Scientist: How does an antibody grip a site made mostly of loops, where charged side chains, aromatic rings and exposed backbone lie side by side? The target is a DUF262 domain-containing protein from Desulfovibrio sp.

Its sequence is: MRQWRGSWFHAQDRAYCLEQVLPRGFHRDLLPGERPLGAFVLPPFQRPSVWTVQQQVRLIESILDELPVPPYVVNKDLEDGYRYDRWLLDGQQRITAVLGFVNGEFPVRGLKFADVGKSDQAWFMNRPFHCLETELRDEMLLQDVYERLAYGGTPHQPPTCTVPGQGNTGSSTGRAAD

The starting Fv, numbered sequentially along each chain, is: VH: QVQLQESGPGLVKPSETLSLTCTVSGGSISSRNYYWGWIRQPPGKGLEWIGSIYGSGGTNYNPSLKSRVTISVDTSKNQFSLKMNSMTAADTAVYYCARAPINYGLGALGGLSNYFDYWGQGTLVTVSS VL: QSALTQPPSVSGAPGQRVAISCTGSSANIGYLTSVHWYQQLPRTAPKLLIYGNDKRPSGVPDRFSGSQSGTSASLVITGLQPEDEADYFCQSYSYSRNHNVFGTGTKVTVL

Predicted complex (target, then binder):
């Protein structure tokens, strides 16, 4: 019998701030199906953002009010061409909201980010935004982590062309992992 | 003190492949703190980034050149190289190699400094029939 | 945009102040980007002059300063010296295109 306790998942909790999500460039060209989001790479299996602007504003208001923000999950892979480096496994919606605000896409409390005073801009960028940093190099494990964090282990809706009575919606819309 | 020196042919025939080498001295090409780039400058014109290579072999290329460019590293010789296929007269330029710092920031997620702090002296490559 | 826009030339007498603009689209210059500057003396390689919008490497005189606002950046030379006669290039990184973008270059002439 295998051990009841045993883990293949290991992550470091990093006490980062919002500034860490800003764009930084990548150590490689992105492959087909990958998309950039700030400092991170969205894996091919990650769902599009689904938050409304109102939900994005609410996140920024929570940051301004110093409510705790759940950590995002990112992978580190510094070897073999950086293949899975900076893959974002959780937090797409929250990071999208932060980047959108900083880029001036919507106002919060009547001000766009550029119109906030410099001292308050610096204060905002120093707000806590913790990161769970993984170190995986197996794409199946990376996808499993993504699915568990987004859906509690429930798979994306599979293709149904061989099963009578089910719709064929092979692309699945993931729950916002934020 | 880091120094970079380009070497290779000064003359290339149209449709042939350019091959340049940059030799790094006063520092290690395998350092995790830096990445290495190629930039060119047509005579009397501005600078164009060609591509970069990173510590574990990741490459990043100018999309307009990507189909015909390969950058590689040889750690045993402390060198990195540029190959550019299908040369034309429009590719006549001074070719520079350069170094860029990697900014790990707080928490070491990794990021590029996006500036080149040391440059080679450059080598003129002329493409003529 | 394949290059950042700079004026082709600026001039000034010794001791004067000159400014060089660098303008790009929001994809190339904005809050999420930094602008860097290079000095290129005749027949030499570019040399890093300003990085991160406003930081000087060791050995660069404090008469060189940089700034960035909106989709523009500026290099200012105060106390213009004859040795400042050179070409100046700005540069940024386009995160949406994942590549480096250089400016068109500005020749500074000391009268």

Colleague: It has to match shape while supplying partners for the polar groups it buries. All the structures here are computed, and every verdict on binding comes from assessing those models, not from measurement.

Scientist: What does heavy Tyr54→His do? That CDR-H2 tyrosine rests against the target's His27 and Tyr82.

Colleague: The variant is predicted to bind much more weakly, and no reliable pose emerges. The smaller, more polar ring may be a poor substitute between those target rings.

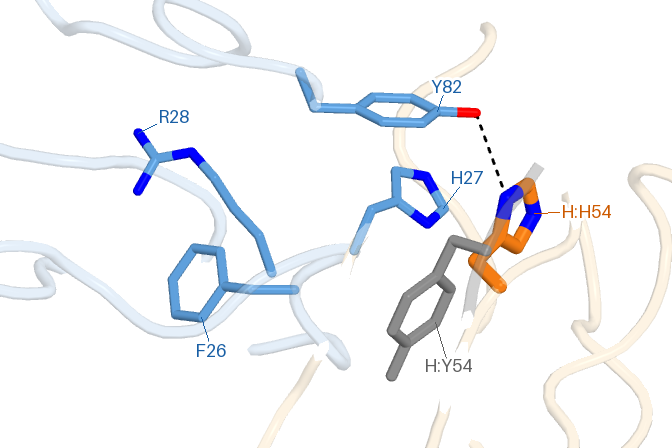
Heavy Tyr54→His near target His27 and Tyr82, with the old side chain gray, the new one orange and target residues blue. Here and below, any dashes link polar atoms that lie close in one sampled model; the text goes by what most predictions agree on, which may be fewer bonds.

Scientist: And heavy Leu109→Ser, in CDR-H3? The leucine touches target Tyr16, Phe40 and Val74.

Colleague: The modelled interface improves, and this variant becomes the parent, the design that further swaps build on. Serine gives up those hydrophobic contacts and hydrogen-bonds to target Asp85 and Arg86. A small hydroxyl apparently suits their charged neighborhood better.

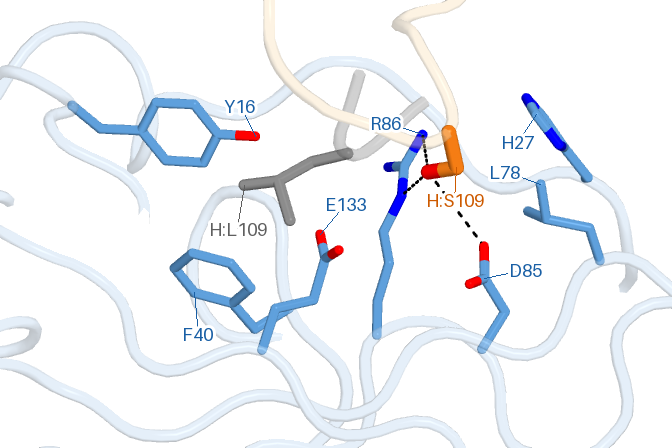
Heavy Leu109→Ser with target Tyr16, Phe40, Asp85 and Arg86.

Scientist: What about heavy Ser56→Asn? This CDR-H2 serine lies against target Glu79 and hydrogen-bonds to the backbone of Leu78 and Gly81.

Colleague: It comes out behind in the prediction. Asparagine keeps the bond to Leu78 and the backbone pairing with Gly81, and touches Leu78 and Tyr82, but loses the side-chain bond to Gly81. Heavy Gly55 and Ser109 also lose hydrogen bonds. The longer amide probably fits this loop less neatly.

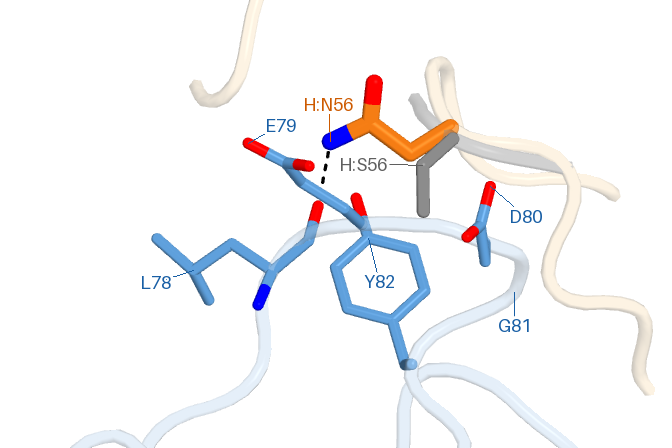
Heavy Ser56→Asn beside the target loop from Leu78 to Tyr82.

Scientist: In CDR-L3, light Tyr93 sits against target Gly25. How does Tyr93→Ile fare?

Colleague: The modelled interface deteriorates sharply. Isoleucine makes no lasting target contact, and despite new contacts nearby, heavy Gly55 and Ser109 lose hydrogen bonds. Glycine exposes a flat stretch of backbone, which a ring can probably cover better than a short, branched side chain.

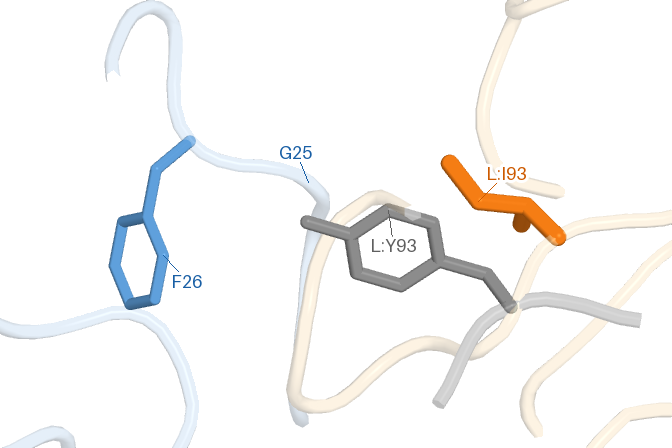
Light Tyr93→Ile near target Gly25 and Phe26.

Scientist: Heavy Leu112, in CDR-H3, pairs its backbone with target Arg24 and contacts Gly25 and His27. What happens with Leu112→Trp?

Colleague: That variant falls far behind in the prediction. The pose shifts, and tryptophan lies against Pro23 and Arg24 without the backbone pairing. Heavy Gly55, Ser56 and Ser109 each lose a hydrogen bond, suggesting the indole is too bulky for the original fit.

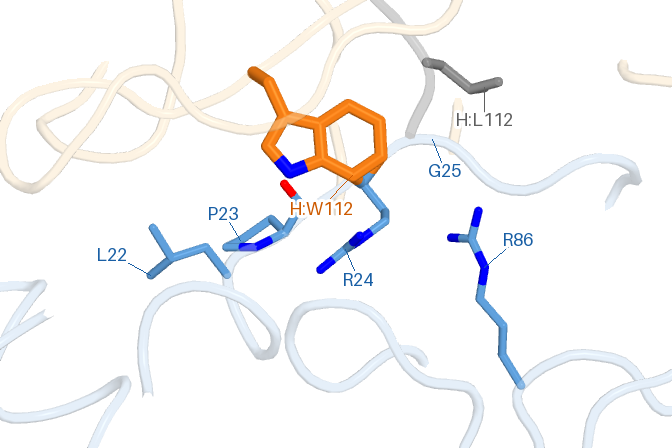
Heavy Leu112→Trp near target Pro23, Arg24 and Gly25, with the old binder overlaid on the new pose.

Scientist: And heavy Thr59→Ile, where the threonine bonds backbone to backbone with target Asp29?

Colleague: Predicted binding is much weaker. That bond survives and heavy Asn60 gains contact with target Arg28, but heavy Gly55, Ser56 and Ser109 lose hydrogen bonds. The local contacts don't explain this, though threonine's hydroxyl might help shape CDR-H2.

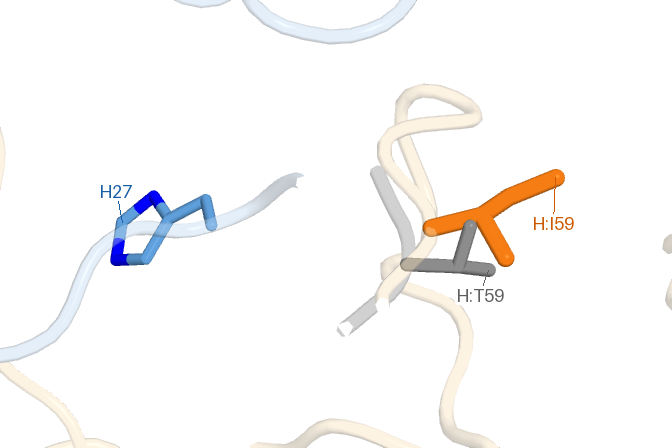
Heavy Thr59→Ile with target His27.

Scientist: Heavy Gly105, in CDR-H3, has no consistent target contact. What does Gly105→Tyr give?

Colleague: A large deterioration of the modelled interface, with no trustworthy pose to inspect. Glycine permits backbone angles that other residues resist, so the loop may need that freedom, or may lack room for a ring.

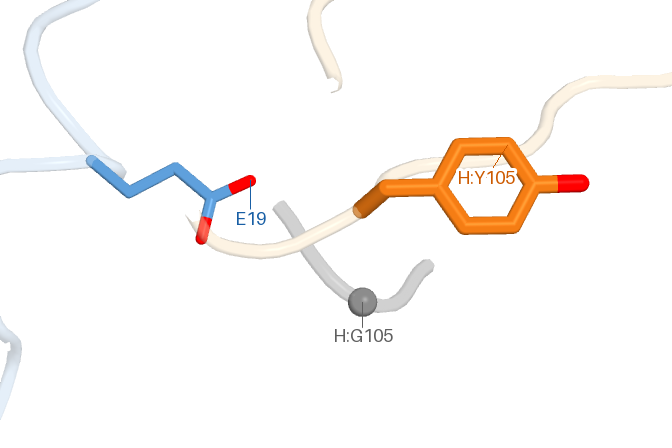
Heavy Gly105→Tyr near target Glu19, with the variant overlaid on the parent's pose.

Scientist: Light Asn98, in CDR-L3, only grazes target Phe26 and Asp29. How about Asn98→Arg?

Colleague: It is predicted to bind far more weakly. The model finds no convincing arrangement, so there is no evidence of a salt bridge to Asp29. Arginine's length or charge may be hard to accommodate here.

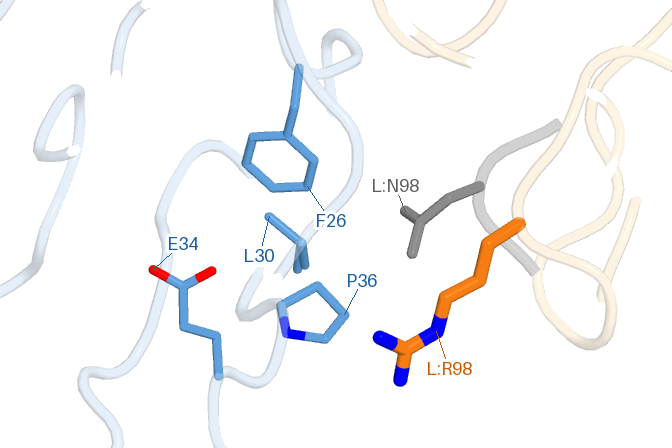
Light Asn98→Arg near target Phe26 and Glu34, with the variant overlaid on the parent's pose.

Scientist: What of light Tyr31→Asn, in CDR-L1? The tyrosine leans on target Val102 and Phe113.

Colleague: This one comes out well behind in the prediction. Asparagine hydrogen-bonds to the backbone of Val102, but the packing is gone, the pose moves, and heavy Gly55, Ser56 and Ser109 lose bonds. A small amide seems unable to replace a ring on this hydrophobic patch.

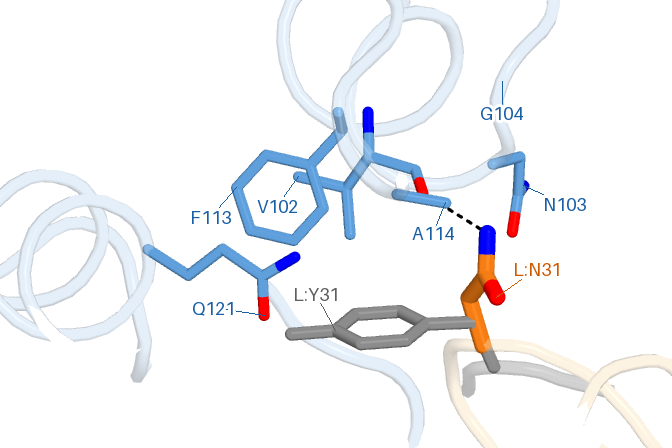
Light Tyr31→Asn with target Val102, Asn103 and Phe113.

Scientist: Heavy Tyr61 hydrogen-bonds to target Asp29 through its own backbone. What follows from Tyr61→Asn?

Colleague: The modelled interface deteriorates severely, leaving no dependable pose. Asparagine has the same backbone, so the listed contact doesn't account for it. Perhaps the ring helps hold that backbone in position.

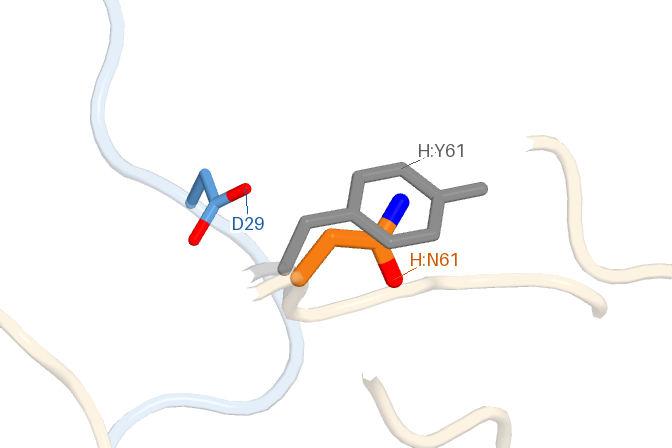
Heavy Tyr61→Asn near target Asp29, with the variant overlaid on the parent's pose.

Scientist: Next door, heavy Asn60 bonds to target Asp29 through its side chain. And Asn60→Tyr?

Colleague: The variant is predicted to bind much more weakly, and its placement is uncertain. Tyrosine can donate a hydrogen bond too, but from much farther out, so it may overshoot the carboxylate and crowd the loop.

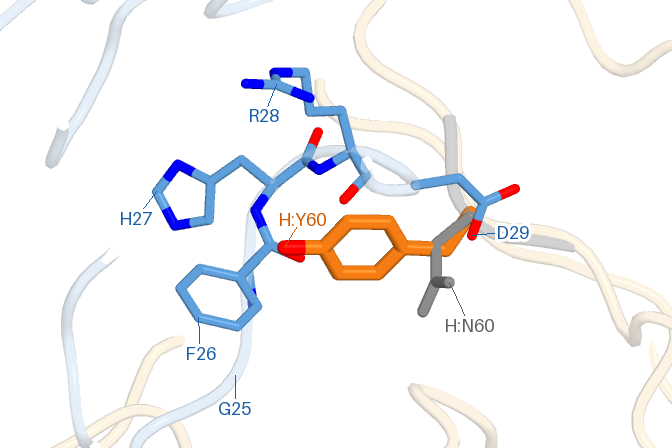
Heavy Asn60→Tyr beside target residues Gly25 to Asp29, with the variant overlaid on the parent's pose.

Scientist: Back at light Tyr93, against target Gly25, what does Tyr93→Phe do?

Colleague: It is predicted to bind more tightly and becomes the parent, keeping heavy Ser109. Phenylalanine still covers Gly25. Light Asn98 now packs against target Phe26 and bonds to its backbone, while the backbone of heavy Ser109 bonds to target His27. Together with the isoleucine result, this suggests the ring matters, and dropping its hydroxyl may let the neighbors settle closer.

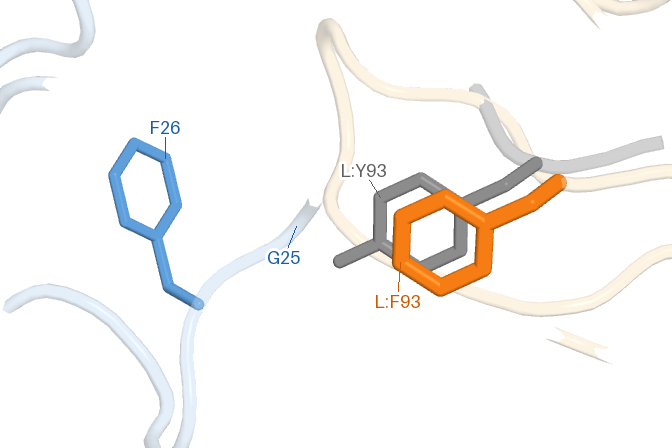
Light Tyr93→Phe near target Gly25 and Phe26.

Scientist: How does heavy Ser56→Asn behave in this parent? Serine still bonds to the backbone of target Leu78 and Gly81, and touches Glu79 and Tyr82.

Colleague: It again comes out behind in the prediction. Asparagine adds packing against Leu78 but loses the side-chain bond to Gly81, and heavy Ser109 loses its bond to His27. The Gly81 loss recurs in both backgrounds, which points to serine's short reach being useful.

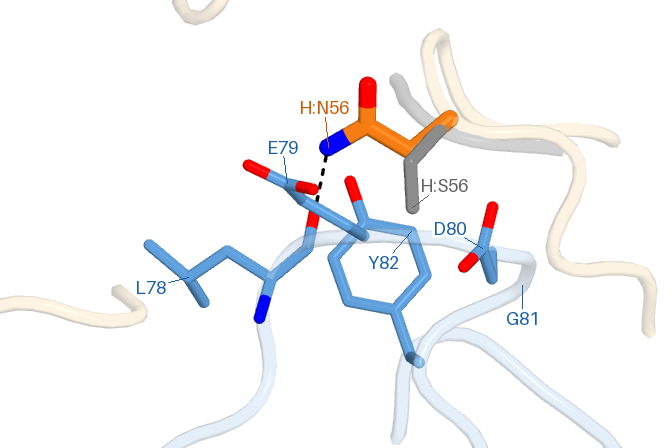
Heavy Ser56→Asn with target Leu78, Glu79, Gly81 and Tyr82.

Scientist: And heavy Tyr61→His, where tyrosine's backbone bonds to target Asp29?

Colleague: The predicted binding is essentially unchanged, so the parent stays. Histidine keeps the backbone bond and adds a side-chain bond to Asp29, while heavy Asn60 loses its own and instead packs against Arg28 and Asp29. The exchange may simply cancel out. Since histidine is tolerated and asparagine isn't, a ring seems useful here.

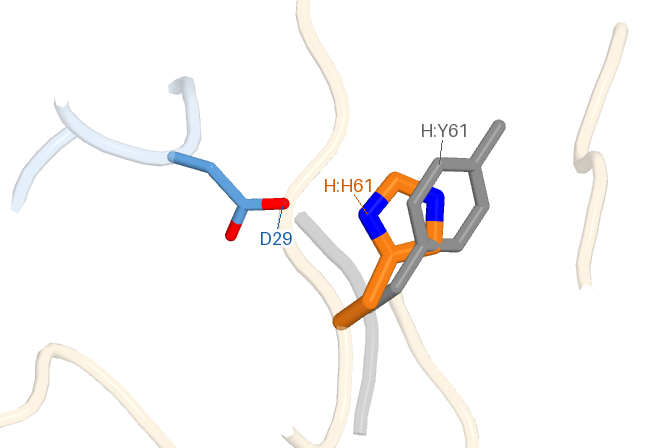
Heavy Tyr61→His with target Asp29.

Scientist: Which design is best overall?

Colleague: The one carrying heavy Leu109→Ser and light Tyr93→Phe. It is predicted to bind much more tightly than the start, though confidence in its modelled interface is only moderate.

Its sequence is: VH: QVQLQESGPGLVKPSETLSLTCTVSGGSISSRNYYWGWIRQPPGKGLEWIGSIYGSGGTNYNPSLKSRVTISVDTSKNQFSLKMNSMTAADTAVYYCARAPINYGLGASGGLSNYFDYWGQGTLVTVSS VL: QSALTQPPSVSGAPGQRVAISCTGSSANIGYLTSVHWYQQLPRTAPKLLIYGNDKRPSGVPDRFSGSQSGTSASLVITGLQPEDEADYFCQSFSYSRNHNVFGTGTKVTVL

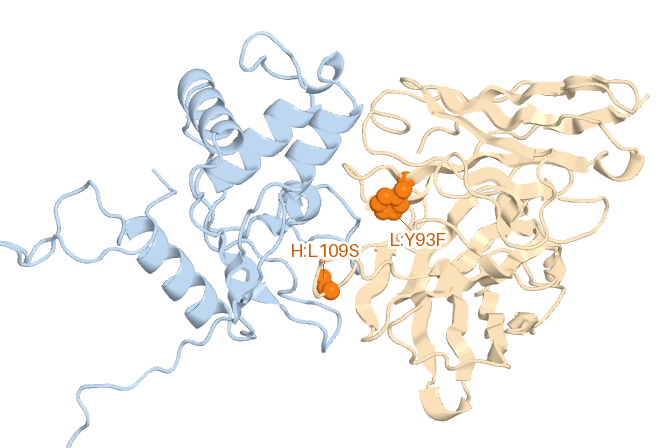
The whole final complex, with the target pale blue, the binder pale orange and the side chains that differ from the start as orange spheres.

Scientist: So what does this target want from a binder?

Colleague: The predictions favor a close fit along the target loop from Pro23 to Asp29. That means aromatic rings at heavy 54 and light 93, preferably tyrosine and phenylalanine respectively, and leucine at heavy 112. Target Asp29 is held by heavy Asn60, the backbones of heavy 59 and 61, and a salt bridge from heavy Lys66, which no swap probes. Threonine is favored at heavy 59, and tyrosine or histidine at heavy 61.

Around that loop, the predictions favor serine at heavy 56 for the backbone of target Leu78 and Gly81, serine at heavy 109 for Asp85 and Arg86, and tyrosine at light 31 for Val102 and Phe113. They argue against bulky replacements at heavy 60, 105 and 112 or light 98, and against trading the rings at heavy 61, light 31 or light 93 for small amides or branched side chains.